# Reshaping an antibody against a bacterial DUF433 protein

The surface this antibody covers on its target, a bacterial DUF433 domain-containing protein, is a mix of helices and loops. Aromatic and other nonpolar side chains lie there alongside charged ones and stretches of accessible backbone.

Target sequence: MAVAVQKMKVHPYIVKHKGVCGGRSIIDGTRIPVWSLIKWYKLGMSLEDIIRDFPQLPPSHIHDAFSYYYDHQEEIESDIQENDNESYFRKMINEKVVS

Starting antibody variable domains: VH: QVQLQQSGADLVRPGASVKLSCTASGFTYTSLLMHWVKQRPEQGLEWIGRILMKKGVTKYAPKFQDKATLTADTSSNTAYLQLSSLTSEDTAVYYCGRGIQFSSWGQGTTLTVSS VL: DIVMTQSQKLMSTSVGDRVSITCKASQIDLFGVAWYQQKPGQSPKPLIYLISNRYTGVPDRFTGSGSGTDFTLTINNVQSDDLADYFCLQNMFYPLTFGAGTKLELK

Predicted starting complex, target first:
């Protein structure tokens, strides 16, 4: 009897938690959002230099964040744009007041 | 492991300009992120800005937008802070710092602006 | 700008004590909070990054903690060599901002 292999897009180190970074995707066990790492990369930092700047994180976690980005580009691009926008700060302030 | 060596102390007159340097050693990097910080006893530590040395992409604190110019020479792994139209308010110790986390700091350069 | 407030400018302690230095952000949940030690005439020395991670060579009696807007550097078993100024930094949002510092001195 052959065991069926189900192919899934899985990002085991990327999670979302209510109340952490506005519910945005983060590296599990941290408050580091995926969008922040991608922003540094887009500004010209190499992946290796980003990994070096987070020495307590296994490189697999940062690589998984990049893998997640490529699978969820609209989400992360929107997060980058929102972070550089005054409306993002207003949204975060409103969420703080509600909670 | 990264070591940051800053240029020596400087004494300059009001109205002049000065260019401070920070040279990195310890490994090869072409995308080094370098920050600059001003320290005065009453003002504490103030972030001036940062530069991504390979591309020359800069960001400045609004307070320093018209005071400071950040440049870099990647062939020598050296970042520069140019301060213009110097006044007594520019008298301070200036530090460079490396990386997203500010993981390495230079020894500081004392700038004195005096007539 | 995010203001980082260290409400205690000066703390007096004794060797062997436990000291907690606080830093409060004016705005929302931060992840990029670091701590630095500075002695007179020296550059800041990195202690803690990303709230709770010690740099290599930092004694484990230094611990960082916190969440939301409230962050703490704790020094257990204070040594005379630990007498210095201590600064927090937030490095998430431009402009980067430092706390005003807390000076730790002997009683």
């Amino acid at each position: 009897m052959a065991v069926a292999v189900q192919k899934m897009k899985v990002h085991p180190y990327i999670v979302k938690h209510k109340g952490v970074c506005g519910g945005r995707s983060i590296i599990d066990g941290t408050r580091i959002p995926v969008w922040s790492l991608i922003k540094w990369y887009k500004l010209g930092m190499s992946l290796e230099d980003i990994i070096r700047d987070f020495p307590q994180l296994p490189p697999s976690h940062i690589h998984d964040a990049f893998s997640y980005y490529y699978d969820h580009q609209e989400e992360i691009e929107s997060d980058i744009q929102e972070n550089d926008n005054e409306s993002y700060f207003r949204k975060m302030i409103n969420e703080k007041v509600v909670s | 492991q990264v070591q940051l060596q800053q240029s020596g102390a400087d004494l300059v007159r009001p109205g002049a300009s000065v260019k401070l340097s920070c040279t990195a050693s310890g490994f090869t990097y072409t995308s080094l992120l370098m920050h600059w910080v001003k320290q005065r006893p009453e003002q504490g530590l103030e972030w001036i800005g940062r530069i991504l040395m390979k591309k020359g992409v800069t960001k400045y604190a609004p307070k320093f937008q018209d005071k400071a110019t950040l440049t870099a020479d990647t062939s020598s792994n050296t970042a520069y802070l140019q301060l213009s139209s110097l006044t007594s308010e520019d008298t301070a110790v200036y530090y460079c710092g490396r990386g997203i986390q500010f993981s390495s700091w230079g020894q500081g350069t004392t700038l004195t602006v005096s007539s | 700008d995010i203001v980082m407030t260290q409400s205690q400018k000066l703390m007096s302690t004794s060797v062997g004590d436990r000291v907690s230095i606080t830093c409060k952000a004016s705005q929302i949940d931060l992840f990029g909070v670091a701590w630095y030690q500075q002695k007179p005439g020296q550059s800041p020395k990195p202690l803690i990054y990303l709230i709770s991670n010690r740099y290599t060579g930092v004694p484990d009696r230094f611990t960082g903690s916190g969440s939301g807007t409230d962050f703490t550097l704790t020094i257990n078993n204070v040594q005379s060599d630990d007498l210095a100024d201590y600064f927090c930094l937030q490095n998430m949002f431009y402009p980067l901002t430092f706390g005003a510092g807390t000076k730790l001195e002997l009683k």

H: and L: mark the heavy and light chains, each numbered sequentially, and unprefixed residues belong to the target. Every structure and binding outcome here was computed, not measured. Each trial made several changes to the template, the best design up to that point.

At the start, H:Ile100 sat among Trp40, Met45, Asp53 and Phe54, with H:Leu33 and H:Leu52 covering neighboring nonpolar surface. L:Phe31 rested against Cys21, Arg31 and Pro33, while H:Arg98 and L:Asp29 formed salt bridges with Asp53 and Arg31, respectively.

## Trial 1

Changing H:serine 31 to arginine, H:leucine 33 to glutamine, L:phenylalanine 31 to tryptophan and L:arginine 54 to histidine brought a large predicted loss. The variant could not be placed reliably, so its contacts are unknown. Possible costs include losing the serine's hydrogen bond to Asp49, putting a polar group beside Trp40 and crowding Pro33.

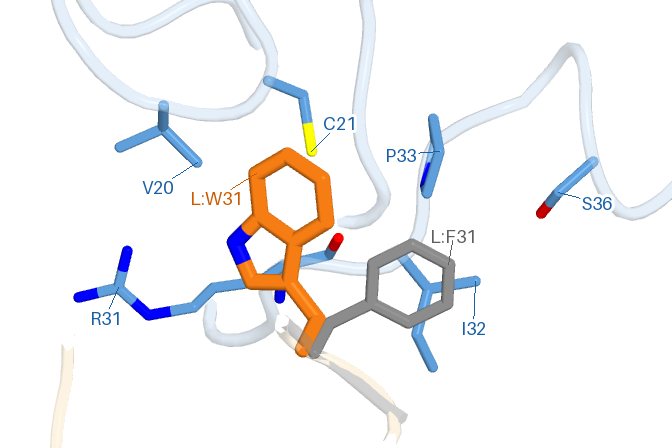
L:phenylalanine 31 to tryptophan, overlaid on the template's pose near Cys21, Arg31 and Pro33, with the old side chain gray, the new one orange and target residues blue. Only one of the repeated predictions is pictured each time, with dashes for its possible hydrogen bonds; the description keeps to bonds found in a majority of the models.

## Trial 2

With H:leucine 33 to asparagine, L:aspartate 29 to tyrosine, L:phenylalanine 31 to aspartate and L:asparagine 53 to lysine, computed binding went sharply down. No trustworthy pose emerged. The changes removed nonpolar partners for Trp40 and Pro33, along with the acid that had paired with Arg31, any of which could have mattered.

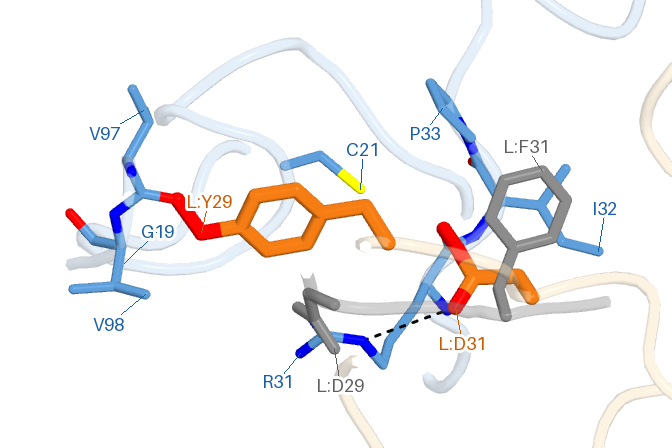
L:phenylalanine 31 to aspartate and L:aspartate 29 to tyrosine, near Cys21, Arg31 and Pro33.

## Trial 3

H:tyrosine 29 to aspartate, L:isoleucine 28 to leucine, L:arginine 54 to lysine and L:tyrosine 94 to phenylalanine left the ranking about level. L:Lys54 hydrogen-bonded to Gln56 through backbone and L:Phe94 leaned on Trp40, but L:Leu28 lost the isoleucine's contacts with Met92 and Lys96. H:Asp29 found no stable partner. Gains and losses may have canceled, and the template stayed.

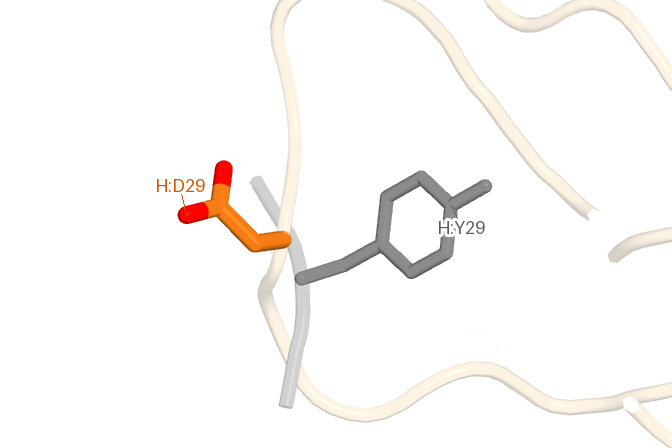
H:tyrosine 29 to aspartate, with the old binder overlaid on the new pose and no target residue near enough to draw.

## Trial 4

The variant with H:leucine 52 to glycine and L:phenylalanine 31 to tyrosine ranked lower. Its placement was uncertain. In CDR-H2, glycine had no side chain to replace the leucine's cover over Leu43 and Met45, a plausible cost, though the tyrosine's added hydroxyl may also have contributed.

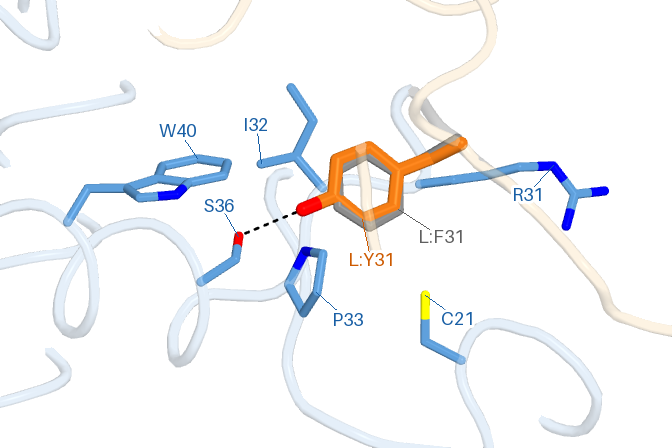
L:phenylalanine 31 to tyrosine, near Cys21, Arg31, Pro33 and Ser36.

## Trial 5

Changing H:arginine 50 to tyrosine and L:tyrosine 94 to glutamine produced a predicted gain. The arginine had only grazed Trp40 and Leu43, whereas H:Tyr50 settled against Trp40. An aromatic ring probably suited this nonpolar patch better than a charge. L:Gln94 stayed marginal, while L:Phe31 picked up Ser36 and L:Phe93 reached Asn83. Both changes entered the template.

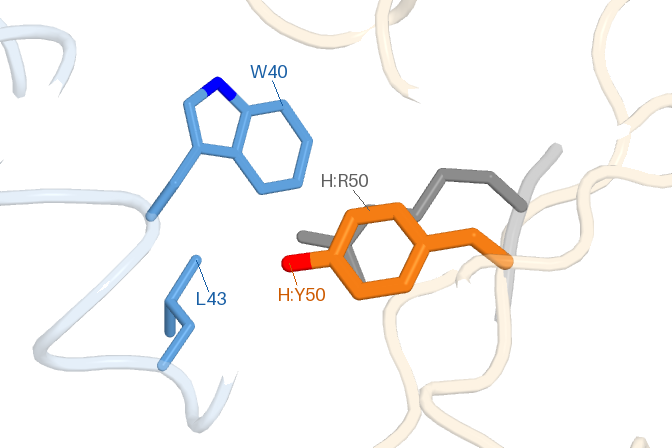
H:arginine 50 to tyrosine, beside Trp40 and Leu43.

## Trial 6

After L:glycine 32 to alanine and L:phenylalanine 93 to glutamine, computed binding went up. The contacts do not explain why. The phenylalanine had lain against Trp35, Asn83 and Phe89, but the glutamine merely brushed Asn83 and Ser87. L:Ala32 had no lasting target contact, and hydrogen bonds to the Cys21 and Gln56 backbones disappeared. Both changes were carried forward.

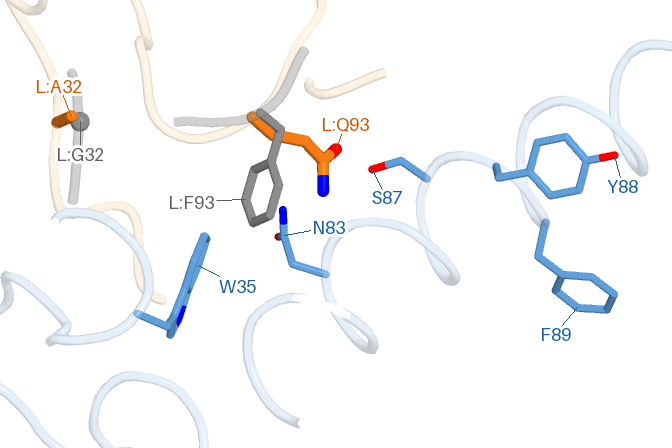
L:phenylalanine 93 to glutamine and L:glycine 32 to alanine, with Trp35, Asn83, Ser87 and Phe89.

## Trial 7

Pairing H:tyrosine 29 to aspartate with L:methionine 92 to lysine made little difference to predicted binding. H:Asp29 traded the tyrosine's contact with Asp49 for a salt bridge to Arg52, and L:Lys92 reached Trp35 and Asn83, which the methionine had not. However, H:Ser31 lost its backbone hydrogen bond to Asp49, perhaps offsetting these additions. The template was unchanged.

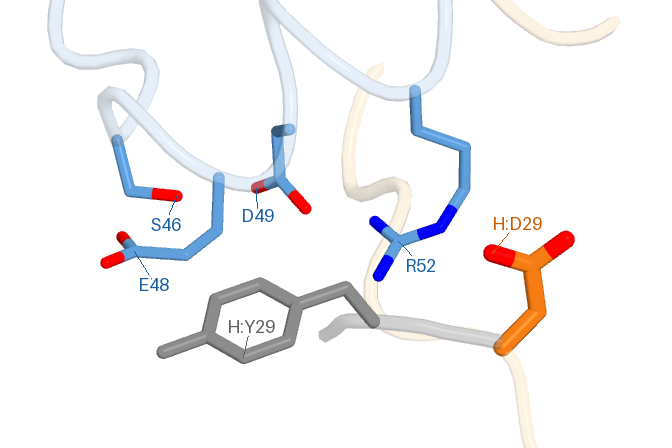
H:tyrosine 29 to aspartate, near Asp49 and Arg52.

## Trial 8

H:tyrosine 29 to methionine, H:serine 31 to asparagine, L:aspartate 29 to isoleucine and L:asparagine 53 to leucine gave a predicted loss. The pose shifted, and H:Asn31 bonded to the Gly44 backbone instead of Asp49. The other replaced positions let go of Asp49, Arg52, Cys21 and Gln56. New contacts elsewhere with Leu43 and Cys21 apparently did not compensate.

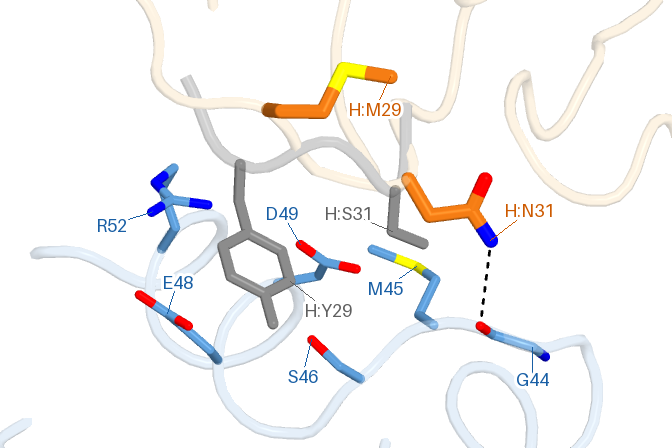
H:serine 31 to asparagine and H:tyrosine 29 to methionine, near Gly44, Asp49 and Arg52.

## Trial 9

A design carrying H:leucine 33 to phenylalanine and H:lysine 55 to valine ranked far lower. H:Phe33 kept Trp40 and added Met45, but H:Val55 lost the lysine's contact with Gly44, and H:Ser31 lost its backbone bond to Asp49. The larger ring may have nudged CDR-H1 aside, though these modest differences hardly account for so steep a drop.

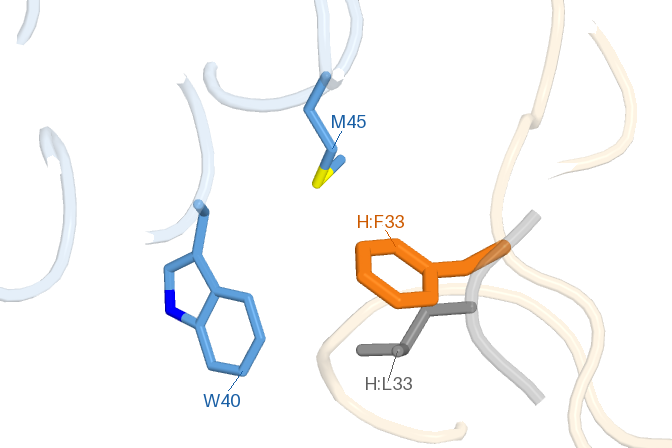
H:leucine 33 to phenylalanine, beside Trp40 and Met45.

## Trial 10

With H:serine 31 to arginine and H:isoleucine 100 to tyrosine, computed binding went down steeply. No dependable complex was modeled. The serine had hydrogen-bonded to Asp49, and the isoleucine in CDR-H3 had nestled among Trp40, Met45 and Phe54. Either bulkier replacement could have been too much for its site.

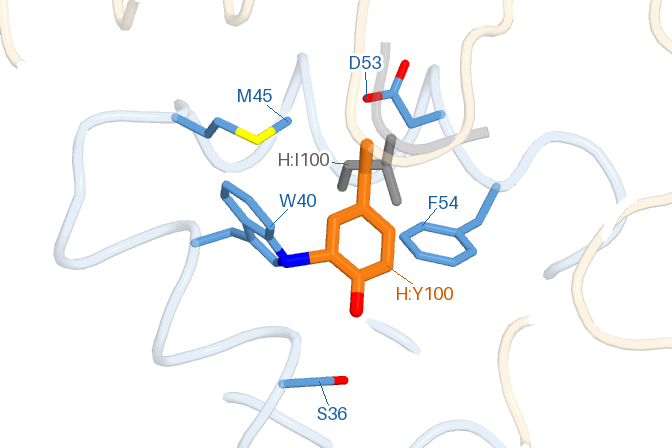
H:isoleucine 100 to tyrosine, among Trp40, Met45, Asp53 and Phe54.

## Trial 11

H:leucine 52 to methionine and L:aspartate 29 to glutamate resulted in a large predicted loss. The methionine kept Gly44 and Met45 and added Leu43, but the glutamate left Cys21. L:Phe31 also slipped off Pro33 and Ser36, and H:Ser31 lost its backbone bond to Asp49. The longer acid may have unsettled CDR-L1 despite keeping the same charge.

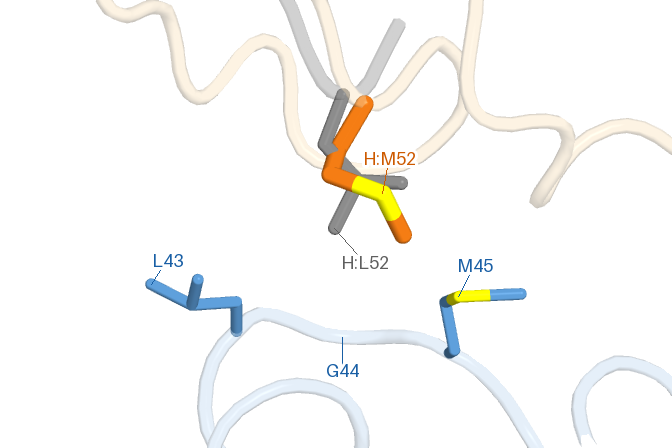
H:leucine 52 to methionine, beside Leu43, Gly44 and Met45.

## Trial 12

Combining H:tyrosine 29 to aspartate, H:leucine 32 to proline, H:phenylalanine 102 to leucine and L:methionine 92 to lysine gave a design that ranked higher. H:Asp29 again paired with Arg52, and L:Lys92 lay against Trp35 and Asn83, now with a backbone hydrogen bond to the latter. H:Pro32 newly touched Asp49 and H:Val57 reached Leu43, while H:Ser31 lost a bond to Asp49.

The aspartate and lysine had been neutral together in trial 7, so the gain seems to have needed the proline, H:Leu102 or both. Proline may have stiffened CDR-H1, whereas H:Leu102 had no steady contact with the target. All four changes joined the template.

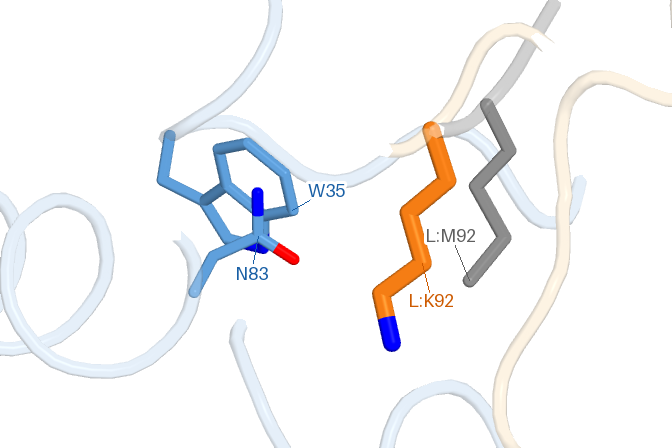
L:methionine 92 to lysine, beside Trp35 and Asn83.

## Trial 13

Computed binding after H:leucine 52 to valine and L:glutamine 93 to histidine went down. The histidine kept the hydrogen bond to the Asn83 backbone and added further contact with that residue. The shorter valine, however, held only Gly44, giving up Leu43 and Met45. H:Tyr50 and H:Val57 also left Leu43, making weaker coverage of this patch the likelier cause.

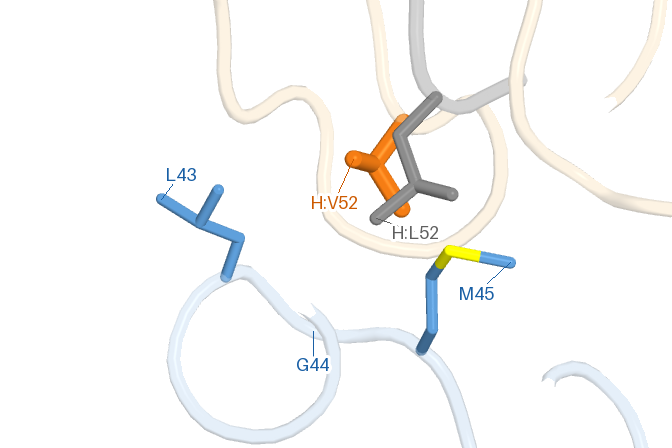
H:leucine 52 to valine, near Leu43, Gly44 and Met45.

## Trial 14

With H:lysine 54 to tyrosine, H:isoleucine 100 to methionine, L:glutamine 27 to leucine and L:aspartate 29 to glutamate, the design ranked much lower. H:Met100 retained the isoleucine's partners, L:Leu27 rested on Arg90, and H:Tyr54 made no lasting contact. L:Glu29 lost the aspartate's hydrogen bonds to the Cys21 and Gly22 backbone, suggesting again that length mattered there. H:Tyr50 and H:Val57 also withdrew from Leu43, and H:Gln101 lost its bond to the Asp53 backbone.

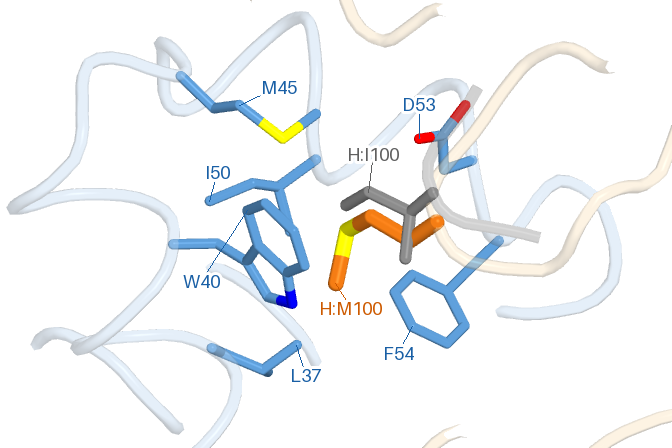
H:isoleucine 100 to methionine, among Trp40, Met45, Asp53 and Phe54.

## Trial 15

H:tyrosine 50 to arginine, H:methionine 53 to leucine, L:phenylalanine 31 to tyrosine and L:lysine 92 to phenylalanine led to a predicted loss. Restoring the arginine gave up Trp40, and L:Phe92 kept Trp35 but lost Asn83. L:Tyr31 gained Ile32 and a hydrogen bond to Ser36 while leaving Cys21 and Trp35. H:Leu53 stayed out of contact. Any of the lost interactions could have contributed.

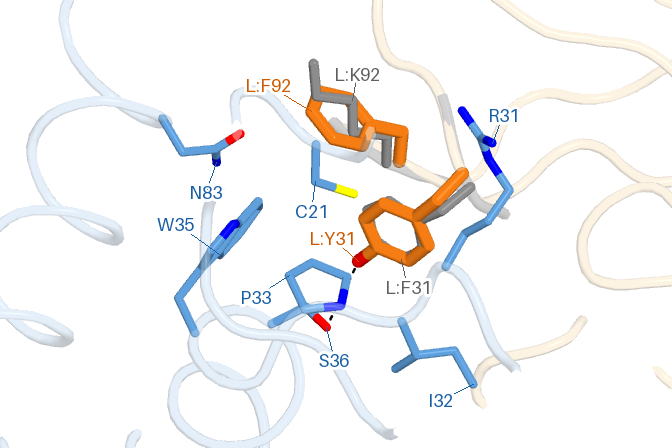
L:phenylalanine 31 to tyrosine and L:lysine 92 to phenylalanine, near Cys21, Trp35, Ser36 and Asn83.

## Trial 16

Changing H:aspartate 29 to tryptophan and H:leucine 52 to tryptophan sent computed binding far down. The variant had no convincing placement. It lacked the acid that had paired with Arg52, and a large ring may not have fitted where leucine lay across Leu43, Gly44 and Met45.

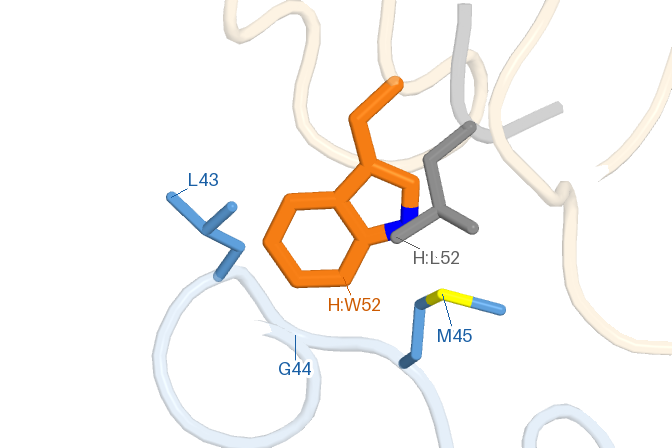
H:leucine 52 to tryptophan, near Leu43, Gly44 and Met45.

## What this target wants from a binder

The best design came from trial 12 and included the changes from trials 5 and 6. It ranked far higher than the starting antibody, with a confidently predicted interface.

Its sequences: VH: QVQLQQSGADLVRPGASVKLSCTASGFTDTSPLMHWVKQRPEQGLEWIGYILMKKGVTKYAPKFQDKATLTADTSSNTAYLQLSSLTSEDTAVYYCGRGIQLSSWGQGTTLTVSS VL: DIVMTQSQKLMSTSVGDRVSITCKASQIDLFAVAWYQQKPGQSPKPLIYLISNRYTGVPDRFTGSGSGTDFTLTINNVQSDDLADYFCLQNKQQPLTFGAGTKLELK

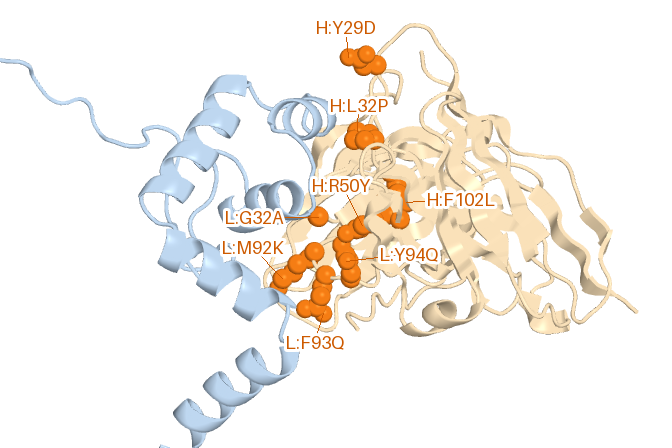
The final complex, with the target pale blue, the binder pale orange and side chains that differ from the start as orange spheres.

The predictions favor closely fitted nonpolar cover over Trp40, Leu43, Met45 and Phe54. That came from the medium-sized branched side chains of H:Leu33, H:Leu52 and H:Ile100, joined by an aromatic ring at H:50 and supported by H:Val57 and L:Leu50. Nearby, they favor phenylalanine at L:31, spanning Cys21, Arg31, Pro33, Trp35 and Ser36.

Around this core, the favored design used the short acid L:Asp29 to bond to the Cys21 and Gly22 backbone, H:Asp29 to pair with Arg52, and H:Pro32 to meet Asp49. L:Lys92 and L:Gln93 held Asn83, H:Ile100 and H:Gln101 hydrogen-bonded to Asp53, and L:Tyr49 and L:Asn53 engaged Gln56.

The predictions argue against resizing H:Leu52, lengthening L:Asp29, enlarging H:Ser31, or replacing H:Leu33, H:Ile100 or L:Phe31. Every variant that did so ranked lower, even when the new side chain kept its contacts or added some. Since no change was tested alone, these are recurring patterns rather than verdicts on single residues.